User: The target is Cys-tRNA(Pro)/Cys-tRNA(Cys) deacylase.

Target sequence: MSRTTVATLALAKAGIAFSACPYDYDPDAPRIGLQAAEALGRSPDQVFKTLMAEVDGKPVCVVVPSDREVSMKKLAAAFGGKSAQMMKPADAERLTGFKVGGISPFGQRRTVPTAMDETAELFEELLINGGQRGLLVGLKPADAVRAAQMRLVDLVA

Starting nanobody, numbered sequentially along the chain: EVQVVESGGGLVQPGGSLRLSCAASGFSSTFSIGPMGWYRQAPGNQHERVAIITSGGSTNYPDSVKGRFTISRDNAKNTGYLQMNSLKSEDTAVYYCATLLRRGPSGAYVYWGQGTQVTVSS

Predicted starting complex, target first:
Amino acid sequence: MSRTTVATLALAKAGIAFSACPYDYDPDAPRIGLQAAEALGRSPDQVFKTLMAEVDGKPVCVVVPSDREVSMKKLAAAFGGKSAQMMKPADAERLTGFKVGGISPFGQRRTVPTAMDETAELFEELLINGGQRGLLVGLKPADAVRAAQMRLVDLVA
Amino acid sequence: EVQVVESGGGLVQPGGSLRLSCAASGFSSTFSIGPMGWYRQAPGNQHERVAIITSGGSTNYPDSVKGRFTISRDNAKNTGYLQMNSLKSEDTAVYYCATLLRRGPSGAYVYWGQGTQVTVSS
């Protein structure tokens, strides 16, 4: 499996240190969002999932712990909007250039406003999708913020 | 000078309860308090995260303490709490509080307390 993706290239181009964390992706896992944490022996609150949503019809990227759900109310407020909803999978893939299960906040086809859950800064290292199924990247929270110009805010239910 | 101080540790029998406090002080009104976490370390073990609370009050716990421990916060007092119920001997550890303080759009600083000992023994 190649560990080079558009996401890892974007991180490298930005001069950001990261580690490649491959794992055996199972599309039939009962808790798909939690399988990476289990496979890598990491806490699920340190492994962040990347989701695409819309706030008042405008696309945004949302990065939250894999064991939490996004609050649509908090997400809308984070971008000054009134309503938020999850993006349909096909639209997310078209917008980002990634496949569902491998969406990364780094190196997306189009740059969109990005928010990450504020608890990220309590960790020395985060695991975030590396731009393909079965690949995470490990990096410092400050570096992730810088790489995708993330805003940090309370996003979880 | 920013200080984070834990209190409320002590000796308790199995099945008992303790309430830990984490008070943050020594910072100007240009700071705001972000998420808080409680961690513990028993001798010979690495740190284990036992509770996180967001600035908006959402909480997260590992399975080892879920249902027994409750993190809360009082933002007016800049203080967080860990209510520990149904304590077991394996909960014996030094408990540490970590508090994130924000200053401006890019300033985020994590402060740790010195720790408070919790001992669960008959």
């Amino acid at each position: 499996m190649s560990r080079t993706t558009v996401a890892t290239l974007a991180l490298a181009k930005a001069g950001i240190a990261f580690s490649a964390c491959p794992y055996d992706y199972d599309p039939d896992a009962p808790r798909i969002g939690l399988q990476a944490a289990e496979a890598l022996g990491r806490s699920p609150d340190q492994v962040f999932k990347t989701l695409m949503a819309e706030v008042d019809g405008k696309p945004v990227c949302v990065v939250v712990p894999s064991d939490r759900e996004v609050s649509m109310k908090k997400l809308a407020a984070a971008f000054g909007g009134k309503s938020a909803q999850m993006m349909k999978p096909a639209d997310a893939e078209r917008l980002t250039g990634f496949k569902v299960g491998g969406i990364s906040p780094f190196g997306q086809r189009r740059t969109v406003p990005t928010a990450m859950d504020e608890t990220a800064e309590l960790f020395e290292e985060l695991l975030i999708n590396g731009g393909q199924r079965g690949l995470l990247v490990g990096l410092k929270p400050a570096d992730a913020v810088r790489a995708a110009q993330m805003r940090l805010v309370d996003l979880v239910a | 000078e920013v200080q984070v101080v834990e209190s409320g540790g002590g000796l308790v029998q199995p099945g008992g309860s303790l309430r830990l406090s984490c008070a943050a002080s020594g910072f100007s009104s240009t700071f705001s308090i972000g998420p808080m976490g409680w961690y513990r370390q028993a001798p010979g073990n690495q740190h284990e995260r036992v509770a996180i609370i967001t600035s908006g009050g959402s909480t997260n716990y590992p399975d080892s303490v879920k249902g027994r421990f409750t993190i809360s916060r009082d933002n007016a007092k800049n203080t967080g709490y860990l209510q520990m119920n149904s304590l077991k001997s394996e909960d014996t550890a030094v408990y540490y509080c970590a508090t994130l303080l924000r200053r401006g759009p890019s300033g985020a600083y994590v402060y740790w307390g010195q720790g408070t000992q919790v001992t669960v023994s008959s």

Advisor: The structures and binding effects discussed here are all predicted by computation, not measured in a laboratory.

User: Relative to the starting nanobody, our first parent, would Thr30Gly+Pro35Leu be expected to raise or lower binding?

Advisor: Lower it sharply, most likely. Both positions are in CDR1. Thr30 makes no steady target contact, but Pro35 rests against the target's Glu118, Thr119 and Leu122. The mutant cannot be placed confidently on the target. Leucine may fit poorly where the compact proline ring sits, though the two edits are not separated here.

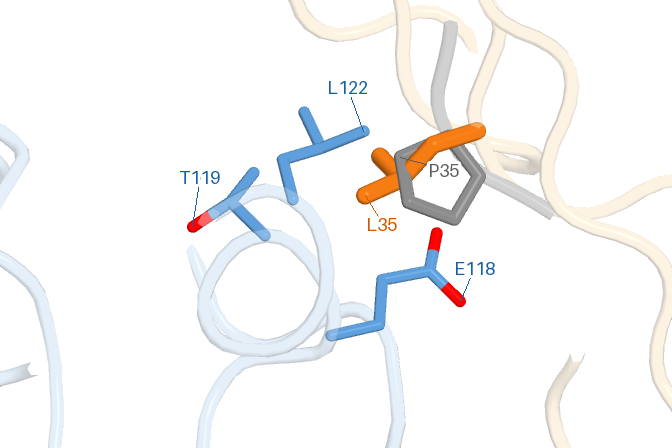
Pro35Leu beside target Glu118, Thr119 and Leu122, with the old side chain gray, the new one orange and target residues blue. Here and below, any dashes link polar atoms that lie close in one sampled model; the discussion ignores those that don't recur across predictions.

User: Assuming Ser58Phe were built, would it beat the parent at binding?

Advisor: Probably not; it is predicted to fall far short. In CDR2, Ser58 hydrogen-bonds to target Lys74 and the backbone of target Val156 and Ala157. Phenylalanine has no hydroxyl and needs much more room, which may be why no reliable binding arrangement emerges.

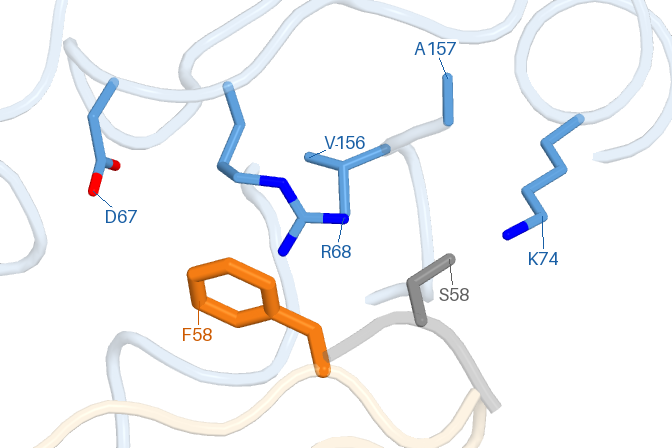
Ser58Phe with target Asp67, Arg68, Lys74, Val156 and Ala157.

User: Would Ala108Gly tighten or loosen the grip on the target?

Advisor: Tighten it, the prediction says. Ala108 in CDR3 only grazes target Glu121, whereas glycine makes a backbone hydrogen bond to it. Glycine's extra freedom plausibly lets the loop turn toward the glutamate. This mutant becomes the parent.

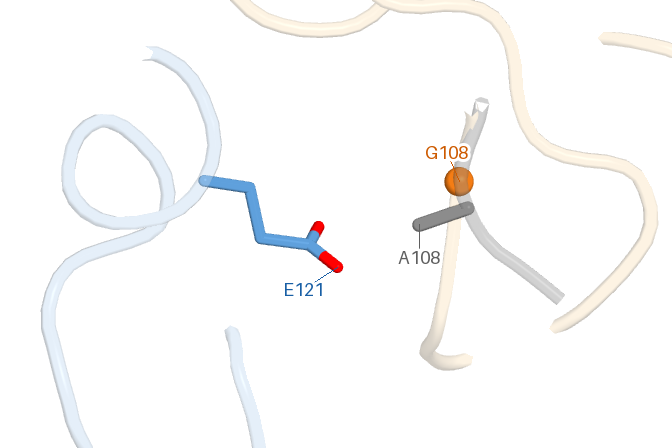
Ala108Gly with target Glu121.

User: Should Pro35Asn raise or lower binding?

Advisor: It is expected to lower it greatly. Proline lies against target Glu118, Thr119 and Leu122, while the asparagine mutant has no dependable modelled position. A polar amide may be a poor substitute for a nonpolar ring that also restrains the CDR1 backbone.

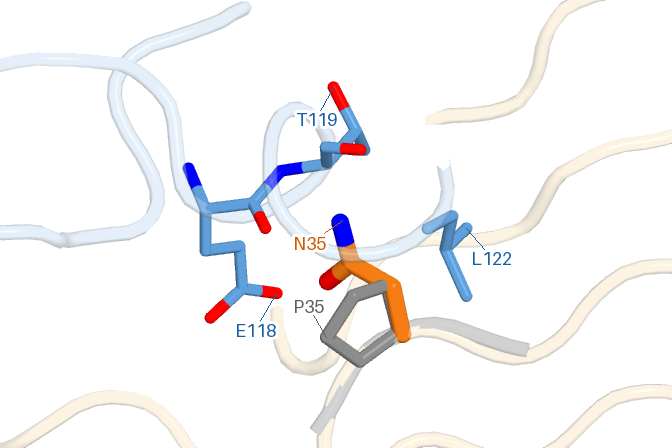
Pro35Asn, laid onto the parent's pose, with target Glu118, Thr119 and Leu122.

User: If Thr54Lys were made, would it outdo the parent?

Advisor: Probably not; its predicted binding is far weaker. Thr54 in CDR2 sits against target Asp154 and hydrogen-bonds to it. Lysine offers a complementary charge, yet the mutant yields no trustworthy complex. The site may need a short hydrogen-bonding group and lack room for a long chain.

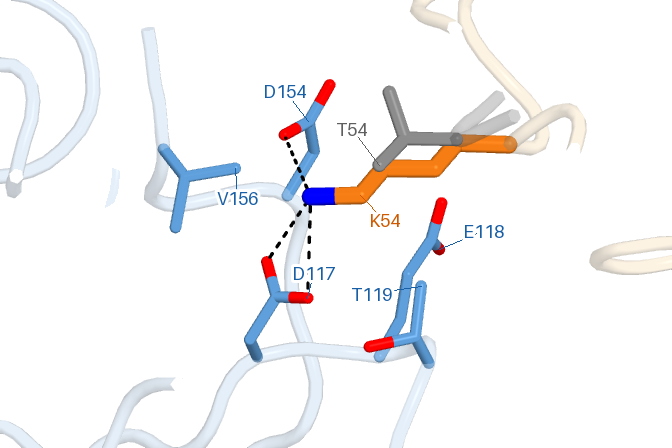
Thr54Lys with target Asp117, Glu118, Thr119, Asp154 and Val156.

User: Would Asn60Lys+Pro105Ile tighten or loosen the grip?

Advisor: Loosen it considerably, as modelled. Asn60 in CDR2 hydrogen-bonds to target Asp67 and leans on target Arg68. Lysine touches both and forms a salt bridge with Asp67, while CDR3 position 105 only brushes target Leu152 with either residue. Elsewhere, binder Ile52 loses its packing against target Thr119, and binder Ser58 its bond to the backbone of target Ala157. Accommodating lysine may displace CDR2, though neither edit can be blamed alone.

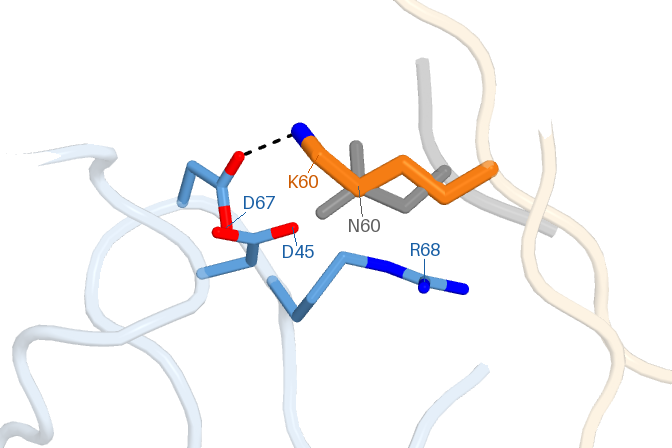
Asn60Lys with target Asp45, Asp67 and Arg68.

User: Relative to the parent, would Asn60Val raise or lower binding?

Advisor: Lower it steeply, according to the prediction. Valine's branched, nonpolar side chain cannot replace asparagine's hydrogen bond to target Asp67, and the mutant finds no convincing placement. That suggests this charged patch needs a polar partner.

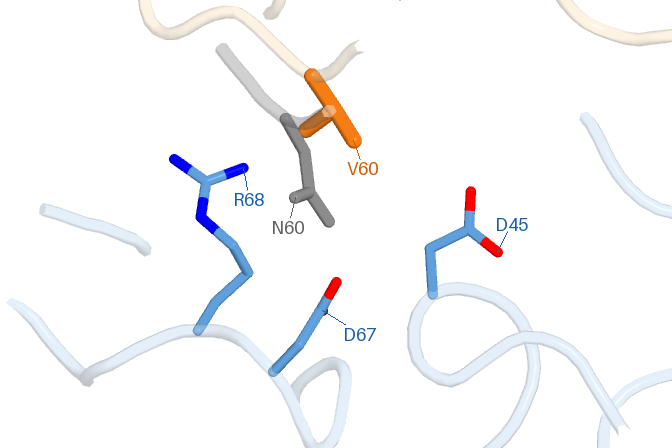
Asn60Val with target Asp45, Asp67 and Arg68.

User: Assuming Gly56Asn+Gly107Arg were built, would it beat the parent?

Advisor: Probably not; it is expected to fall short. In CDR2, Asn56 keeps glycine's backbone hydrogen bond to target Asp154 and adds another bond and some packing there. In CDR3, Arg107 hardly reaches target Glu121, like the glycine before it. These contacts do not explain the loss, and either edit could be responsible.

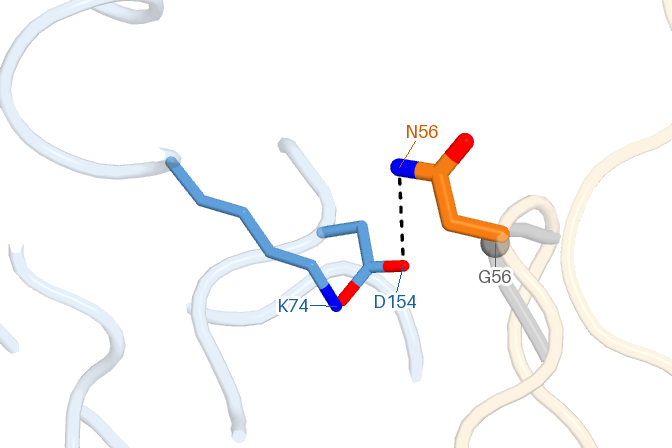
Gly56Asn with target Lys74 and Asp154.

User: Would Pro35Thr make the grip tighter or looser?

Advisor: Much looser, by prediction. Threonine stays against target Thr119 and Leu122 and trades packing for a hydrogen bond at target Glu118, while binder Val110 gains contact with that same leucine. Nothing there accounts for so large a drop. Since every replacement tried at position 35 fares badly, proline's shape or rigidity may be what matters.

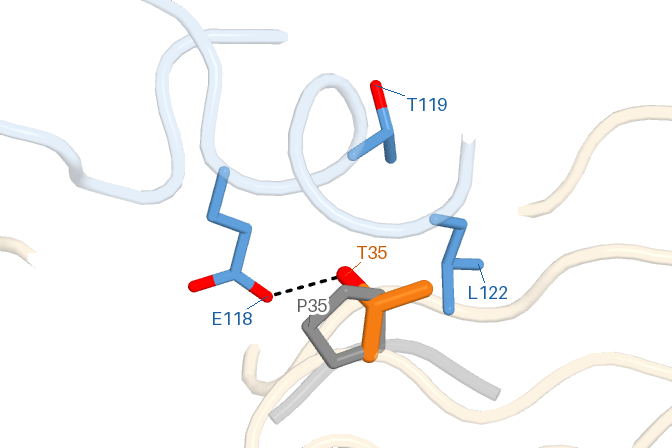
Pro35Thr with target Glu118, Thr119 and Leu122.

User: Would Thr59Ala+Gly107Ile be expected to raise or lower binding?

Advisor: Raise it, most likely. CDR2 position 59 bonds to target Arg68 through its backbone, and alanine preserves that. Where Gly107 scarcely meets target Glu121, isoleucine settles against target Glu121, Ala142 and Val145. The added nonpolar contact is a plausible cause, although neither edit is tested alone. Both pass into the new parent.

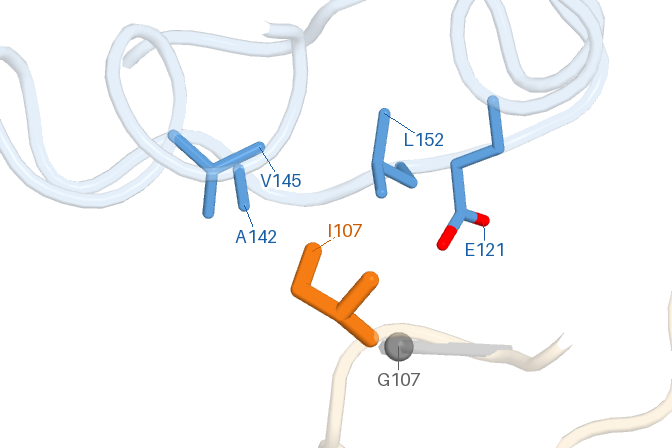
Gly107Ile with target Glu121, Ala142, Val145 and Leu152.

User: If Asn60Asp were built, would it bind better than this parent?

Advisor: Probably not; it is computed to bind less well. Aspartate still lies against target Arg68, but in place of asparagine's hydrogen bond it brings negative charge close to target Asp45 and Asp67, suggesting repulsion. Binder Ile52 gains contact with target Phe123, but binder Ser58 loses its packing against target Val156, and binder Ala59 its backbone bond to target Arg68.

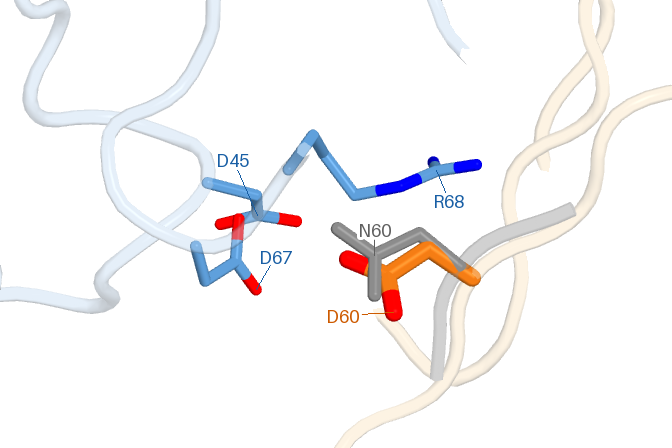
Asn60Asp with target Asp45, Asp67 and Arg68.

User: Would Leu100Ala tighten or loosen the grip?

Advisor: It is predicted to tighten it. Leucine and alanine both touch target Glu121 from this CDR3 position. With alanine, binder Arg102 also packs against that glutamate, while binder Ile107 gives up target Val145. The smaller side chain may let the loop settle more closely around the glutamate. This mutant is now the parent.

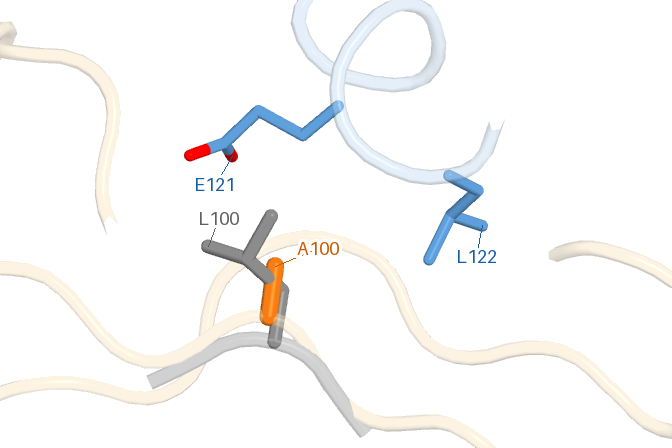
Leu100Ala with target Glu121 and Leu122.

User: Would binding be expected to rise or fall with Thr54Asn?

Advisor: Fall, most likely. Asparagine retains threonine's contact with target Glu118 and hydrogen bond to target Asp154, but no longer packs against the aspartate. Binder Gly56 loses its backbone bond to that residue, and binder Ser58 its bonds to target Lys74 and the backbone of target Val156. Threonine's shape seems to keep its CDR2 neighbours aligned.

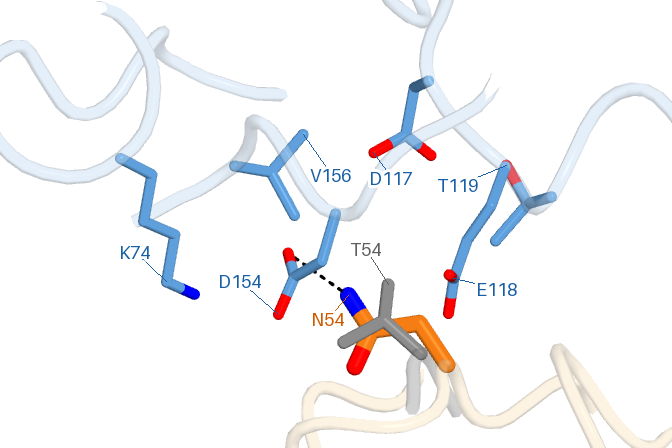
Thr54Asn with target Lys74, Asp117, Glu118, Thr119, Asp154 and Val156.

User: Assuming Ile107Phe+Gly108Phe were built, would it beat the parent?

Advisor: Probably not; they are predicted to be about even. Phe107 makes no lasting contact, and Phe108 takes over Ile107's place against target Glu121, Pro141, Ala142 and Leu152. The glutamate loses its backbone bond from binder Gly108 and its packing with binder Arg102. Apparently either position can cover this largely nonpolar patch. The parent stays.

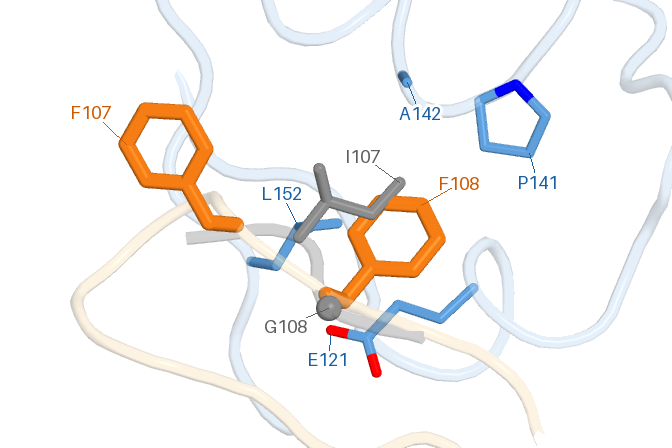
Ile107Phe+Gly108Phe with target Glu121, Pro141, Ala142 and Leu152.

User: Would Ser28Thr+Pro105Gly tighten or loosen the grip?

Advisor: Neither, likely; modelled binding is about the same. CDR1 position 28 has no steady target contact as serine or threonine, and glycine at CDR3 position 105 removes only a glancing touch on target Leu152. Neither edit is kept.

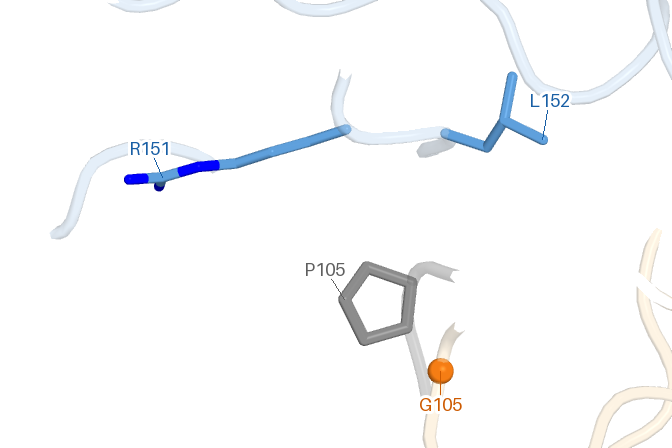
The Pro105Gly edit of this pair, with target Arg151 and Leu152.

User: Would Pro105Gly alone be expected to raise or lower binding?

Advisor: Neither; it would likely leave binding about unchanged. The faint contact with target Leu152 disappears again, so this proline seems to contribute little, unlike binder Pro35. The parent is retained.

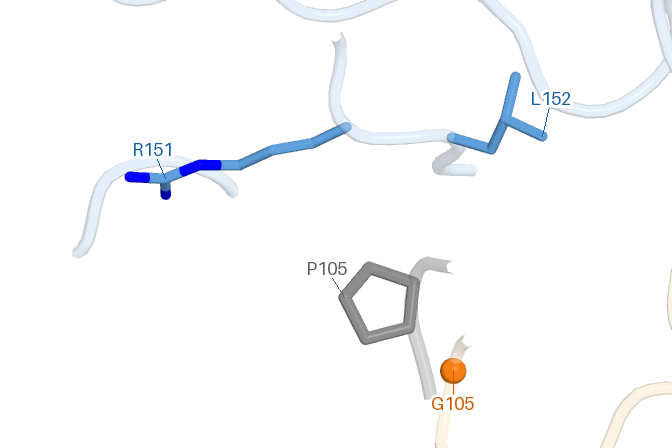
Pro105Gly with target Arg151 and Leu152.

User: Which design comes out best overall?

Advisor: The one carrying Thr59Ala+Leu100Ala+Gly107Ile+Ala108Gly. It is predicted to bind far better than the starting nanobody, with a confidently modelled interface.

Its sequence: EVQVVESGGGLVQPGGSLRLSCAASGFSSTFSIGPMGWYRQAPGNQHERVAIITSGGSANYPDSVKGRFTISRDNAKNTGYLQMNSLKSEDTAVYYCATALRRGPSIGYVYWGQGTQVTVSS

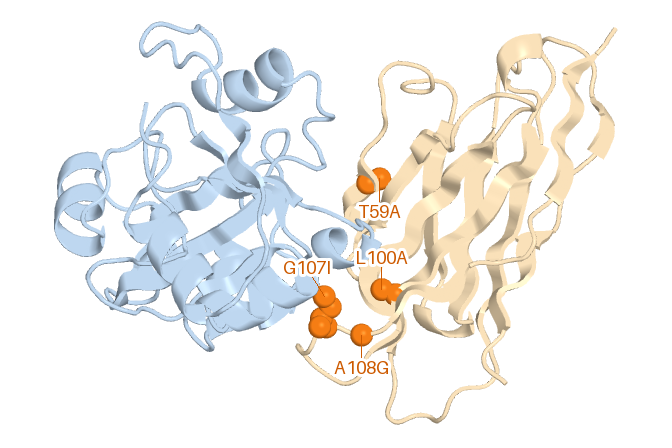
The whole final complex, with the target pale blue, the binder pale orange and side chains that differ from the start as orange spheres.

User: What does this target want from a binder?

Advisor: The predictions favor keeping binder Pro35 against the target's helical Glu118, Thr119 and Leu122, and keeping short polar side chains in CDR2: Thr54 for target Asp154, Ser58 for target Lys74 and Val156, and neutral Asn60 for target Asp67 and Arg68.

Several unedited binder residues also support the modelled interface. Ile52 covers target Thr119 and Leu122, Ser55 hydrogen-bonds to target Glu118, framework Arg49 pairs with target Asp45, and Arg102 pairs with target Glu118 and Glu121.

The room for predicted gains appears to lie in CDR3, around target Glu121. The favored combination is a small alanine at 100, glycine at 108 for a backbone hydrogen bond and, less certainly, a hydrophobic side chain at 107 reaching target Pro141, Ala142 and Leu152.

On the binder, the predictions argue against replacing Pro35, lengthening the side chain at 54, placing an aromatic ring at 58, or making 60 charged or nonpolar. They also suggest that a new salt bridge or hydrogen bond is worth little if the surrounding loop loses its fit.